The surface this binder covers is mostly β-strand: a greasy patch built from strand residues with two helix side chains beside it, edged by polar loops and a few charged side chains. It belongs to an FeS cluster biogenesis domain-containing protein from Bacteroidota, and the binder is a nanobody of 118 residues. Every structure here is a model and every outcome a score-based prediction from those models; nothing has been measured at the bench.

Target sequence: MKISQKAFEAFDQILREQDIPDASVRIYTVQGCCSPSLQMTVTNKPEPGDQKVEINGLAFYIDSMADAILADVIIDYGTNGFRLERTEKTDN

Starting nanobody: QVQLVESGGGLVQPGGSLRLSCAASGFTFSNSVMNWYRQVPGQGLEWVTSINSRGTTEYADSVKGRFTVSRDNPKSTVSLQMNSLKPEDTGVYYCMASLPGGLLSLHWGQGTQVTVSS

Computed backbone of the complex, before any changes:
Amino acid sequence: MKISQKAFEAFDQILREQDIPDASVRIYTVQGCCSPSLQMTVTNKPEPGDQKVEINGLAFYIDSMADAILADVIIDYGTNGFRLERTEKTDN
Amino acid sequence: QVQLVESGGGLVQPGGSLRLSCAASGFTFSNSVMNWYRQVPGQGLEWVTSINSRGTTEYADSVKGRFTVSRDNPKSTVSLQMNSLKPEDTGVYYCMASLPGGLLSLHWGQGTQVTVSS
Repeated sequence: MKISQKAFEAFDQILREQDIPDASVRIYTVQGCCSPSLQMTVTNKPEPGDQKVEINGLAFYIDSMADAILADVIIDYGTNGFRLERTEKTDN
Repeated sequence: QVQLVESGGGLVQPGGSLRLSCAASGFTFSNSVMNWYRQVPGQGLEWVTSINSRGTTEYADSVKGRFTVSRDNPKSTVSLQMNSLKPEDTGVYYCMASLPGGLLSLHWGQGTQVTVSS
């Protein structure tokens, strides 16, 4: 998983505004009918099986399916909030 | 309980048009940021467009000028008008709600298939 500088600044600001000790971002999947849903929330309590990832001092807890989805993705922050961008386009 | 249901997908020839719709329930729609994502065969999810609570839109470079997102807050719907469709637009299109209140909660629907082929 990679995050852009804009996304890092947004996460950092969001976490600083939380009234929760040791607030971190949790990224996880919710089992849907037909496709996985990717969710992000603030937590200070990881779930069993979460992988901890640290990026520039920010801690993320990522479930196994979310980690697989995010392997080739950069999390970016645009005019209307967070979005997922591909890290590289390959025409093969 | 958040629920998003996409519709309007189908088979269309290159250069054609489709209009996708997403019906939302279980949250305060007017406060949300609504998004469209797509999953192209053999590739991961790709962000397509967003529209915020005030109607401000943003588009991926690959769709600018061809796609138009809109919302109807009284009906709790978001729509995607897709014009000048290309084979590379083929994929499953997902409506995604980004909800306020602490960190963003991102909720996806089940998707609708769009196929652009001769």

Residues are numbered sequentially along each chain, not by an antibody scheme. In the starting model, CDR3 residue L103 sits in the greasy patch against target residues I14, V25, M40, T41 and V42, while L104 packs on target F82. CDR2 works the polar edge: S50, N52 and T56 all hydrogen-bond to target N80, and E58 reaches target T79 and R83. Framework residues Y37, Q43, W47, W108 and Q110 fill in around them. This design is the first incumbent, and each variant below is compared with the incumbent of its moment.

## T56Q + E58Y

My guess is that T56Q + E58Y weakens binding, and by a large margin. Both positions are in CDR2. In the incumbent, the backbone of T56 hydrogen-bonds to target N80. E58 does more: it packs on G78 and T79, hydrogen-bonds to the backbone of T79, and forms a salt bridge with R83. The variant's model doesn't settle on a trustworthy placement, so no replacement contacts can be read from it. Tyrosine has no negative charge to offer R83, which may be part of the problem, but the two substitutions come together and the blame can't be divided. The incumbent stays.

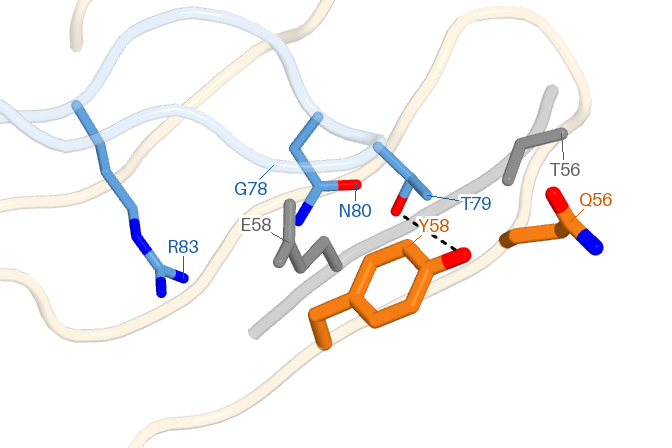
Close-up of T56Q and E58Y, with the old side chains in gray, the new ones in orange and target residues G78, T79, N80 and R83 in blue. Here and below, any dashes link polar atoms that lie close in one sampled model; a bond that most other predictions lack is treated as absent in the text.

## E58L

The interface with the target after E58L is plausibly much less stable. Here the CDR2 glutamate is replaced on its own, with T56 left alone. The incumbent's E58 pairs its negative charge with the positive charge of target R83 and also holds the G78–T79 loop. Leucine is similar in bulk but uncharged and nonpolar, so it can't form that salt bridge, and this is the likeliest reason for the drop. Again the model gives no dependable placement, so what leucine touches instead is unknown. E58 is retained.

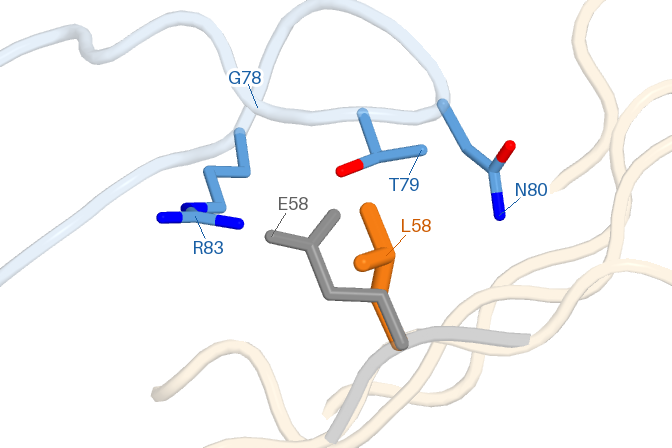
Close-up of E58L, laid onto the earlier design's pose, with target residues G78, T79, N80 and R83.

## S50D + L106F

The S50D + L106F variant's affinity probably rises above the running best. At position 50 in CDR2, aspartate keeps what serine had, a hydrogen bond to target N80 and packing against it. The larger change in contacts is in CDR3. L106 only grazes target L38, Q39 and M40, whereas F106 packs on L38, M40 and L84 and pairs backbone to backbone with L38. E58 also picks up a hydrogen bond to T79. A large aromatic side chain plausibly suits this hydrophobic stretch, though the pair was never split, so neither substitution can claim the gain. Both are carried forward, and D50 and F106 are now part of the incumbent.

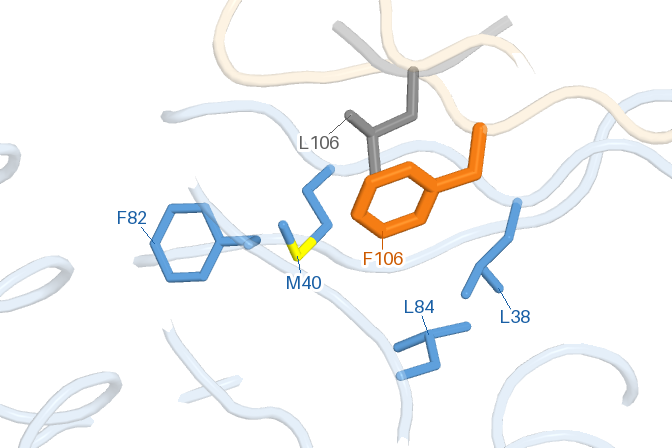
Close-up of L106F, with target residues L38, M40, F82 and L84.

## L103Y

With L103Y in place, the binder is predicted to match the running best. In the incumbent, L103 is the deepest-connected residue of CDR3: it packs on target F11, I14, V25, M40, T41 and V42, and its backbone pairs with that of M40. Tyrosine keeps only the packing on T41 and V42, but gains a hydrogen bond to target Q18, while the neighboring H107 gains one to Q39. The new polar contacts may offset the lost greasy ones. With no predicted gain, L103 stays.

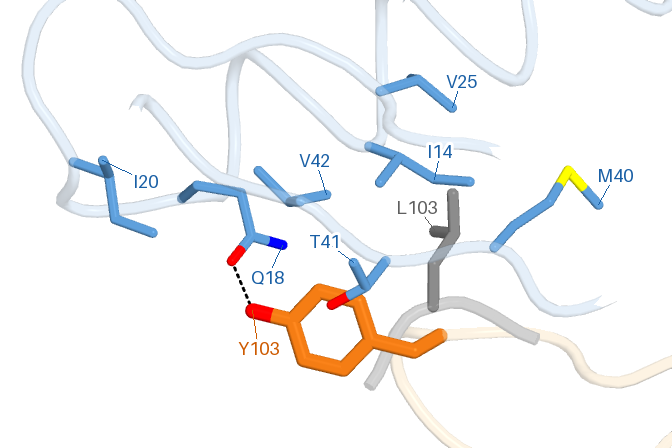
Close-up of L103Y, with target residues I14, Q18, I20, V25, M40, T41 and V42.

## I51G

Where I51G is made, this binder's affinity is expected to be preserved. I51 lies in CDR2 and makes only slight contact with target N80; glycine, with no side chain at all, does about the same. Elsewhere the changes are small: V33 in CDR1 now packs on N80, and L103 loses its contact with V25. A side chain that contributes so little to the interface can probably be removed without much effect on it. The incumbent keeps I51.

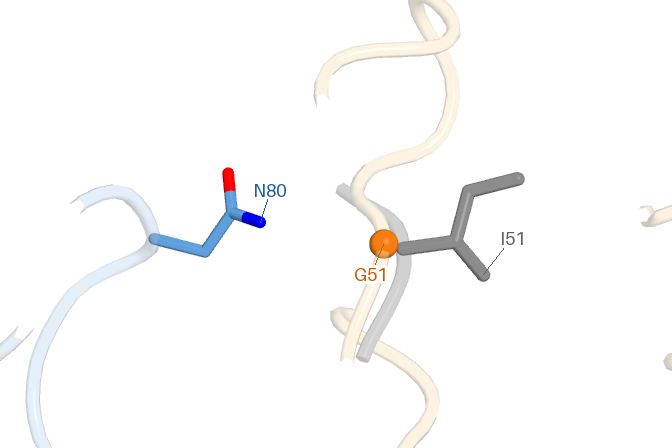
Close-up of I51G, with target residue N80.

## G101K

My guess is that G101K leaves binding unchanged. G101 is near the start of CDR3 and comes only marginally close to target M40. Lysine adds length and a positive charge, yet its contact with M40 is just as marginal, and the one other difference is that H107 no longer packs on target S37. The new charge appears to find no partner on the target, which would fit the flat result. G101 remains.

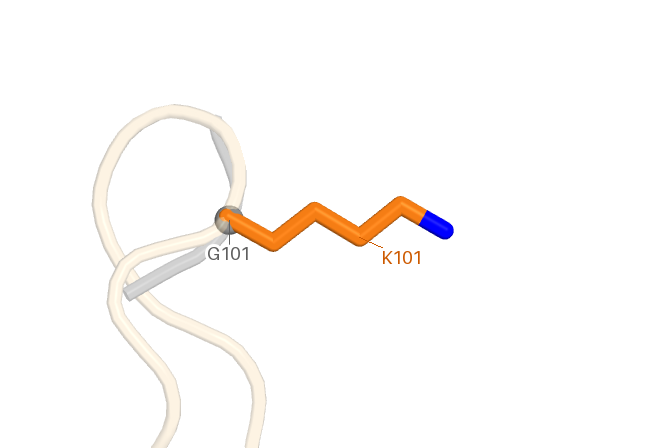
Close-up of G101K, with no target residue near enough to be drawn.

## L104V

The interface with the target after L104V is plausibly more stable. Position 104 is in CDR3, next to L103. Leucine there packs on target M40 and F82 and pairs backbone to backbone with M40, and valine, one carbon smaller, keeps every one of those contacts. The additions are elsewhere: V33 packs on N80, and the backbone of F106 hydrogen-bonds to S37. Those may contribute, but the direct contacts of residue 104 don't explain the improvement. V104 joins the incumbent.

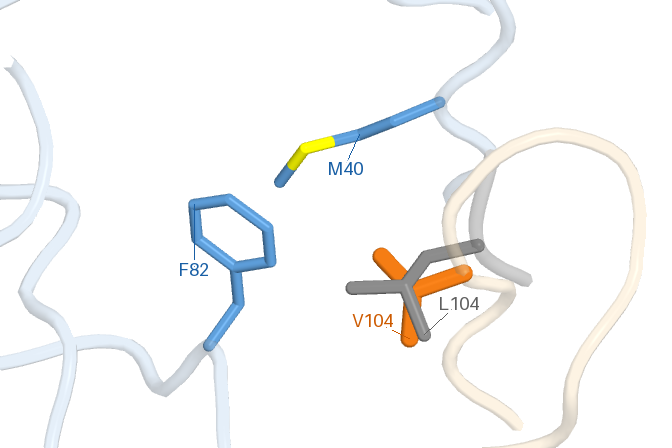
Close-up of L104V, with target residues M40 and F82.

## L103N

The L103N variant's affinity probably sinks below the running best. L103 still spans F11, I14, V25, M40, T41 and V42 on the target. Asparagine reduces that to T41 alone, which it both packs on and hydrogen-bonds to, and the backbone pairing with M40 goes too. Some contacts appear elsewhere, with Q43 reaching R86 and W108 packing on L84, while V33 loses N80 and F106 loses L84. A polar side chain is probably a poor match for a mostly hydrophobic pocket. L103 stays.

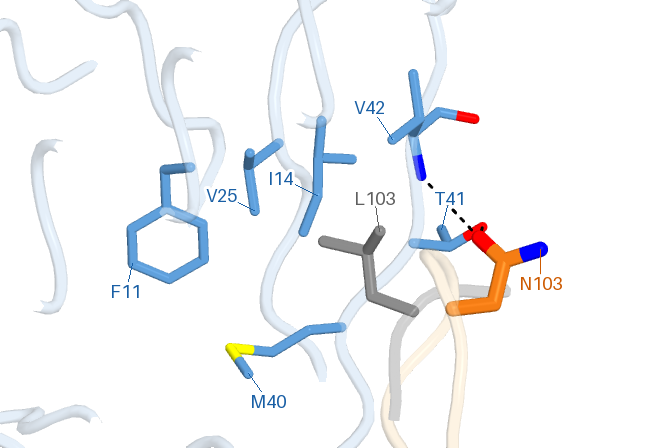
Close-up of L103N, with target residues F11, I14, V25, M40, T41 and V42.

## L103G

With L103G in place, the binder is predicted to underperform the running best. Glycine leaves the pocket essentially empty: of the six target residues that leucine packs on, only M40 and T41 are still lightly touched, and the backbone pairing with M40 is gone. Q43 gains a hydrogen bond to target R86 at the edge, which evidently doesn't make up the difference in the prediction. The loss of hydrophobic bulk is the likely cause. The incumbent is unchanged.

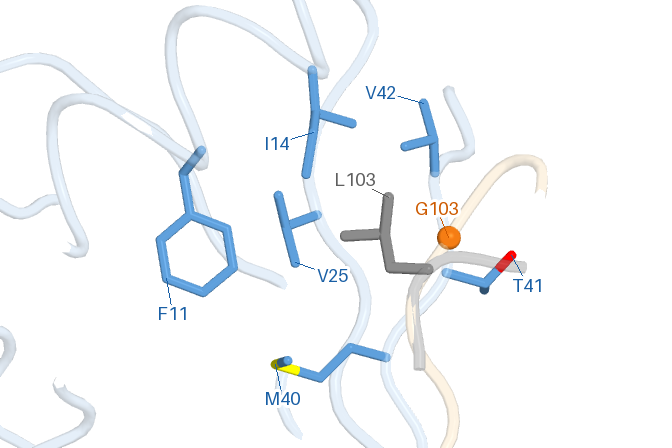
Close-up of L103G, with target residues F11, I14, V25, M40, T41 and V42.

## L103Y, now beside V104

Where L103Y is made, this binder's affinity is expected to slip, and badly. This is the substitution that looked neutral earlier, now tested with V104 instead of L104 next door. Tyrosine keeps the backbone pairing with target M40 this time, but its packing is limited to I14, and there is no hydrogen bond to Q18. Contacts also disappear around it: Q1 from C33, V33 from N80, and the F106 backbone from S37. Without a polar partner, tyrosine has probably little to set against leucine's lost packing. L103 is kept.

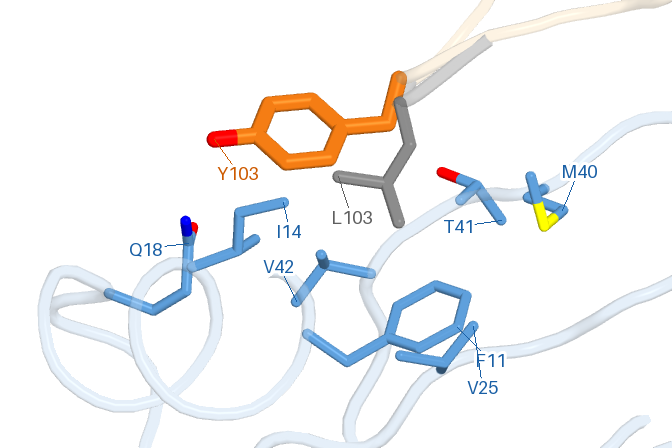
Close-up of L103Y, with target residues F11, I14, Q18, V25, M40, T41 and V42.

## L103G + V104L

My guess is that L103G + V104L weakens binding, again by a large margin. V104L returns position 104 to its original leucine, which makes the same contacts with target M40 and F82 as valine does. G103 barely reaches M40. The whole binder shifts on the target: Q43 and E46 both engage R86, the latter through a salt bridge, while Q1, S105 and the F106 backbone lose C33, Q39 and S37. Emptying the pocket at 103 is a plausible contributor, as glycine alone also looked worse there, but the pair doesn't show how much each change costs. Neither is adopted.

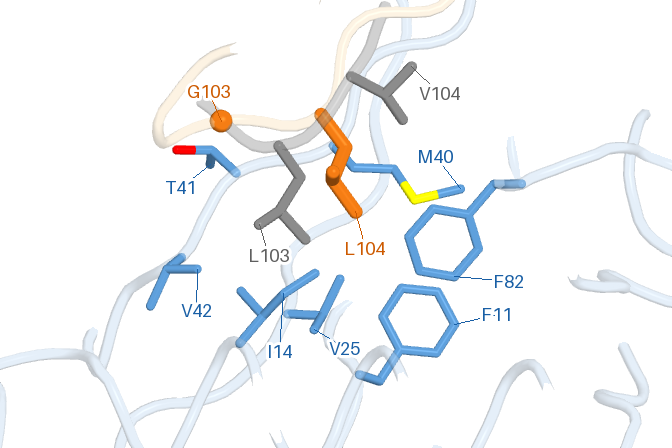
Close-up of L103G and V104L, with target residues F11, I14, V25, M40, T41, V42 and F82.

## T56A + V104T

The interface with the target after T56A + V104T is plausibly less stable. The direct contacts hardly move. A56 keeps the backbone hydrogen bond to target N80, and T104 keeps its backbone pairing with M40 and its packing on M40 and F82. E46 gains a salt bridge with R86, while Q1 loses C33 and V33 loses N80. Threonine is close to valine in size but more polar, which may suit the space beside M40 and F82 less well. With two changes at once, that remains a guess. T56 and V104 stay.

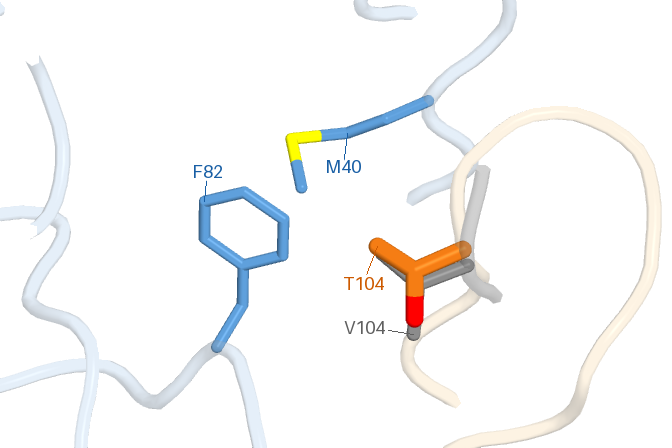
Close-up of V104T, with target residues M40 and F82.

## F106I

The F106I variant's affinity probably sinks below the running best. F106 packs on target L38, M40, F82 and L84, with backbone hydrogen bonds to L38 and S37. Isoleucine is hydrophobic too, but packs only on L84 and keeps only the backbone pairing with L38. Nearby, S105 trades packing on Q39 for a hydrogen bond to it, and V33 lets go of N80. The smaller, non-aromatic side chain probably can't cover as much of this greasy surface. F106 is retained.

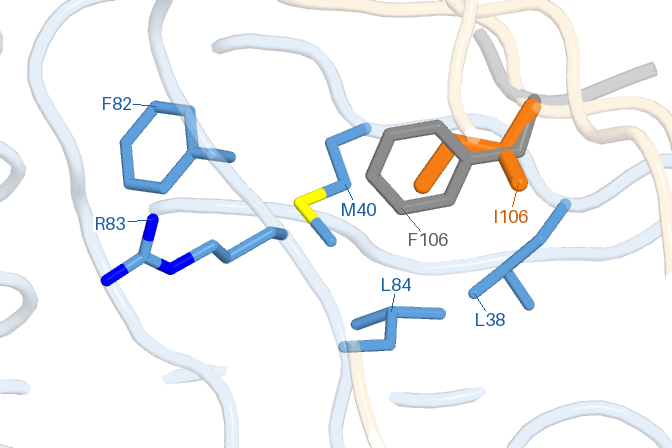
Close-up of F106I, with target residues L38, M40, F82, R83 and L84.

## L103I

With L103I in place, the binder is predicted to outperform the running best. Isoleucine keeps everything leucine had, packing on target F11, I14, V25, M40, T41 and V42 and pairing its backbone with M40, and adds F82. W108 gains a backbone hydrogen bond to S35 and packing on L84, while the F106 backbone loses its hydrogen bond to S37. The two side chains have the same size and greasiness and differ only in branching, so the added packing is the most plausible source of the gain. I103 joins the incumbent.

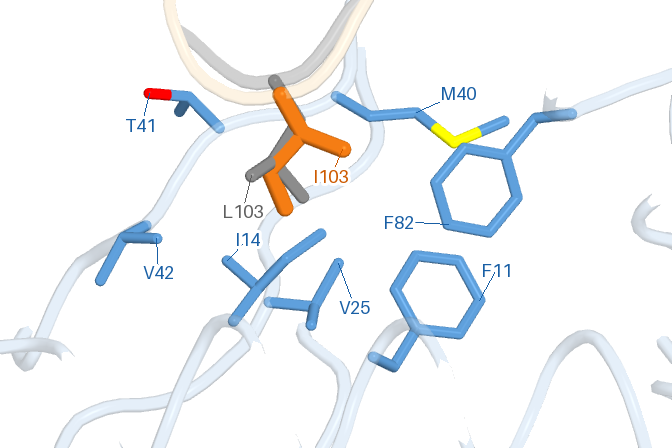
Close-up of L103I, with target residues F11, I14, V25, M40, T41, V42 and F82.

## F106Y

Where F106Y is made, this binder's affinity is expected to slip by a wide margin. Tyrosine is phenylalanine plus a hydroxyl group, and it keeps most of the contacts: packing on target L38, M40 and L84, the backbone pairing with L38, and a new backbone hydrogen bond to S37. It loses F82, as does V104, and V33 loses N80. The extra polar group may sit badly among hydrophobic neighbors, though the contacts alone don't account for so large a drop. F106 stays.

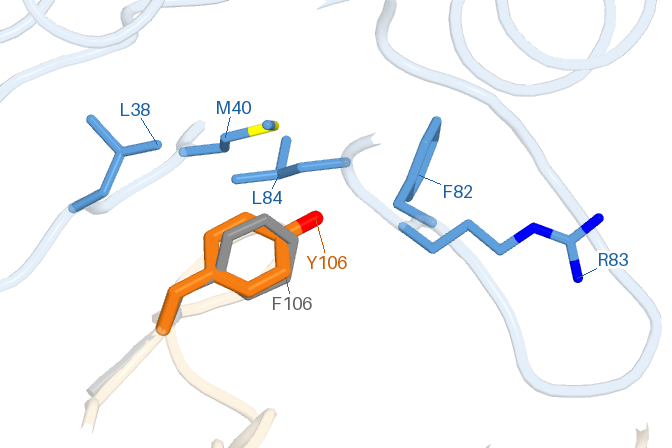
Close-up of F106Y, with target residues L38, M40, F82, R83 and L84.

## V104I + F106G

My guess is that V104I + F106G weakens binding severely. I104 preserves valine's contacts with target M40 and F82. G106 loses all of phenylalanine's packing and keeps just a backbone hydrogen bond, now to Q39. The binder moves to a different placement, in which L45 packs on P36, Y94 packs on S35 and W47 pairs backbone to backbone with L84, while I103 loses its pairing with M40. Removing the aromatic side chain is a likely factor, but V104I hasn't been tested alone. The incumbent keeps V104 and F106.

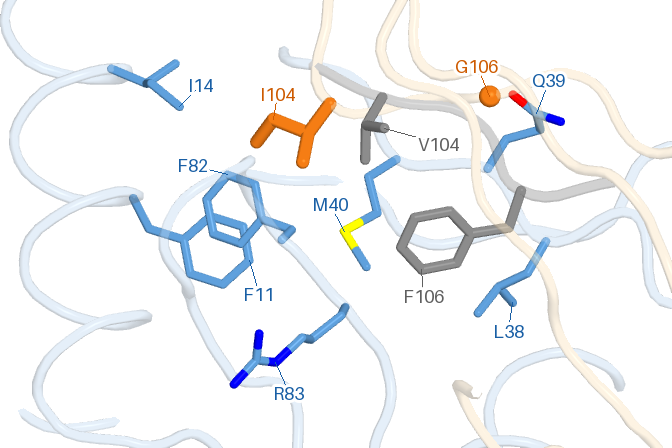
Close-up of V104I and F106G, with target residues F11, I14, L38, Q39, M40, F82 and R83.

## R54E

The interface with the target after R54E is plausibly as stable as before. R54 is in CDR2 and has no lasting contact with the target; neither does the glutamate that replaces it. Even a full reversal of charge seems to matter little at a position this detached from the interface. R54 stays.

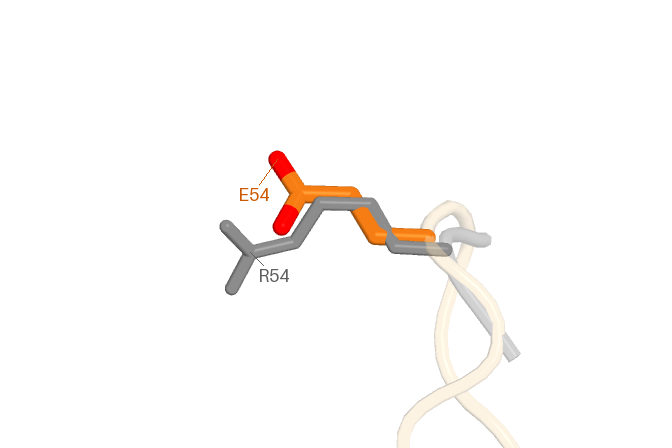
Close-up of R54E, with no target residue near enough to be drawn.

## T57S

The T57S variant's affinity probably stays level with the running best. T57, also in CDR2, just brushes target N80, and serine does the same. The two side chains are both small and carry a hydroxyl, differing by one methyl group, so a flat prediction is unsurprising. T57 is kept.

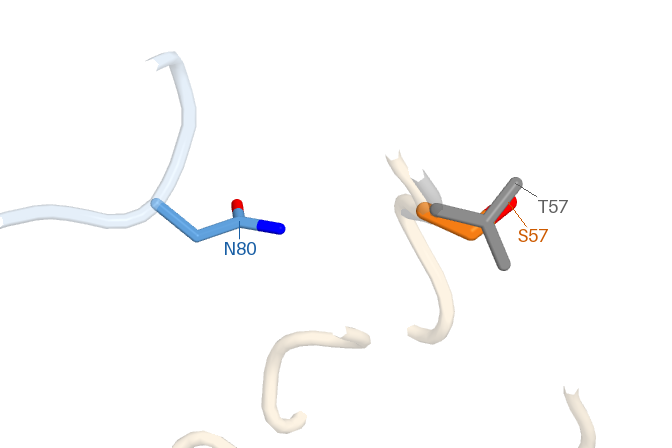
Close-up of T57S, with target residue N80.

## The resulting design

The best design is the last incumbent, the starting nanobody with S50D, L103I, L104V and L106F. It is predicted to be far better than the start, and its modelled interface is a confident one. Whether it binds in reality is unknown.

Final nanobody: QVQLVESGGGLVQPGGSLRLSCAASGFTFSNSVMNWYRQVPGQGLEWVTDINSRGTTEYADSVKGRFTVSRDNPKSTVSLQMNSLKPEDTGVYYCMASLPGGIVSFHWGQGTQVTVSS

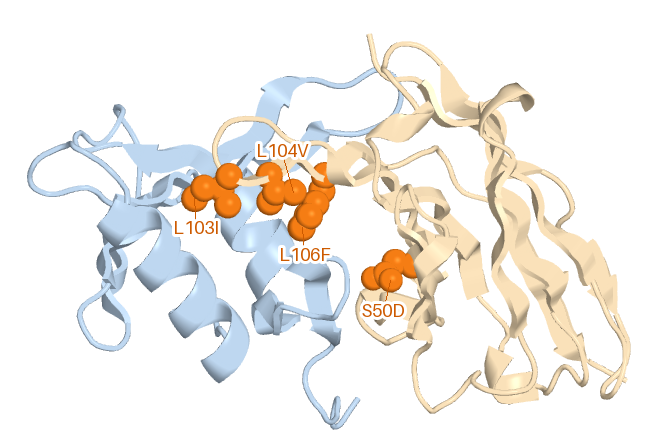
The whole final complex, with the target in pale blue, the binder in pale orange and the side chains that differ from the start as orange spheres.

## What this target wants from a binder

The predictions favor a hydrophobic CDR3 core held by a polar and charged edge. Position 103 matters most clearly. It faces target F11, I14, V25, M40, T41 and V42 and favors a branched aliphatic side chain, isoleucine over leucine. Asparagine and glycine look worse, and tyrosine ranges from neutral to very poor depending on its neighbor at 104.

Position 104, against target M40 and F82, favors valine over leucine. Threonine and isoleucine were tried there only alongside other changes, so the case against them is open. Position 106, against L38, M40, F82 and L84, favors phenylalanine: isoleucine and tyrosine both look worse, so greasiness or an aromatic ring alone doesn't seem to be enough. Phenylalanine itself arrived together with S50D, so its share of that gain is uncertain.

On the CDR2 side, E58 is worth protecting. It offers a negative charge to target R83, and losing it to leucine is predicted to be very costly. Aspartate at 50 is compatible with target N80, though its own benefit is unproven. Positions 51, 54, 57 and 101 have little contact with the target, and the single substitutions tried there look neutral.

The things to avoid, then, are polar or missing side chains at 103, anything but phenylalanine at 106 among those tried, and the loss of the negative charge at 58.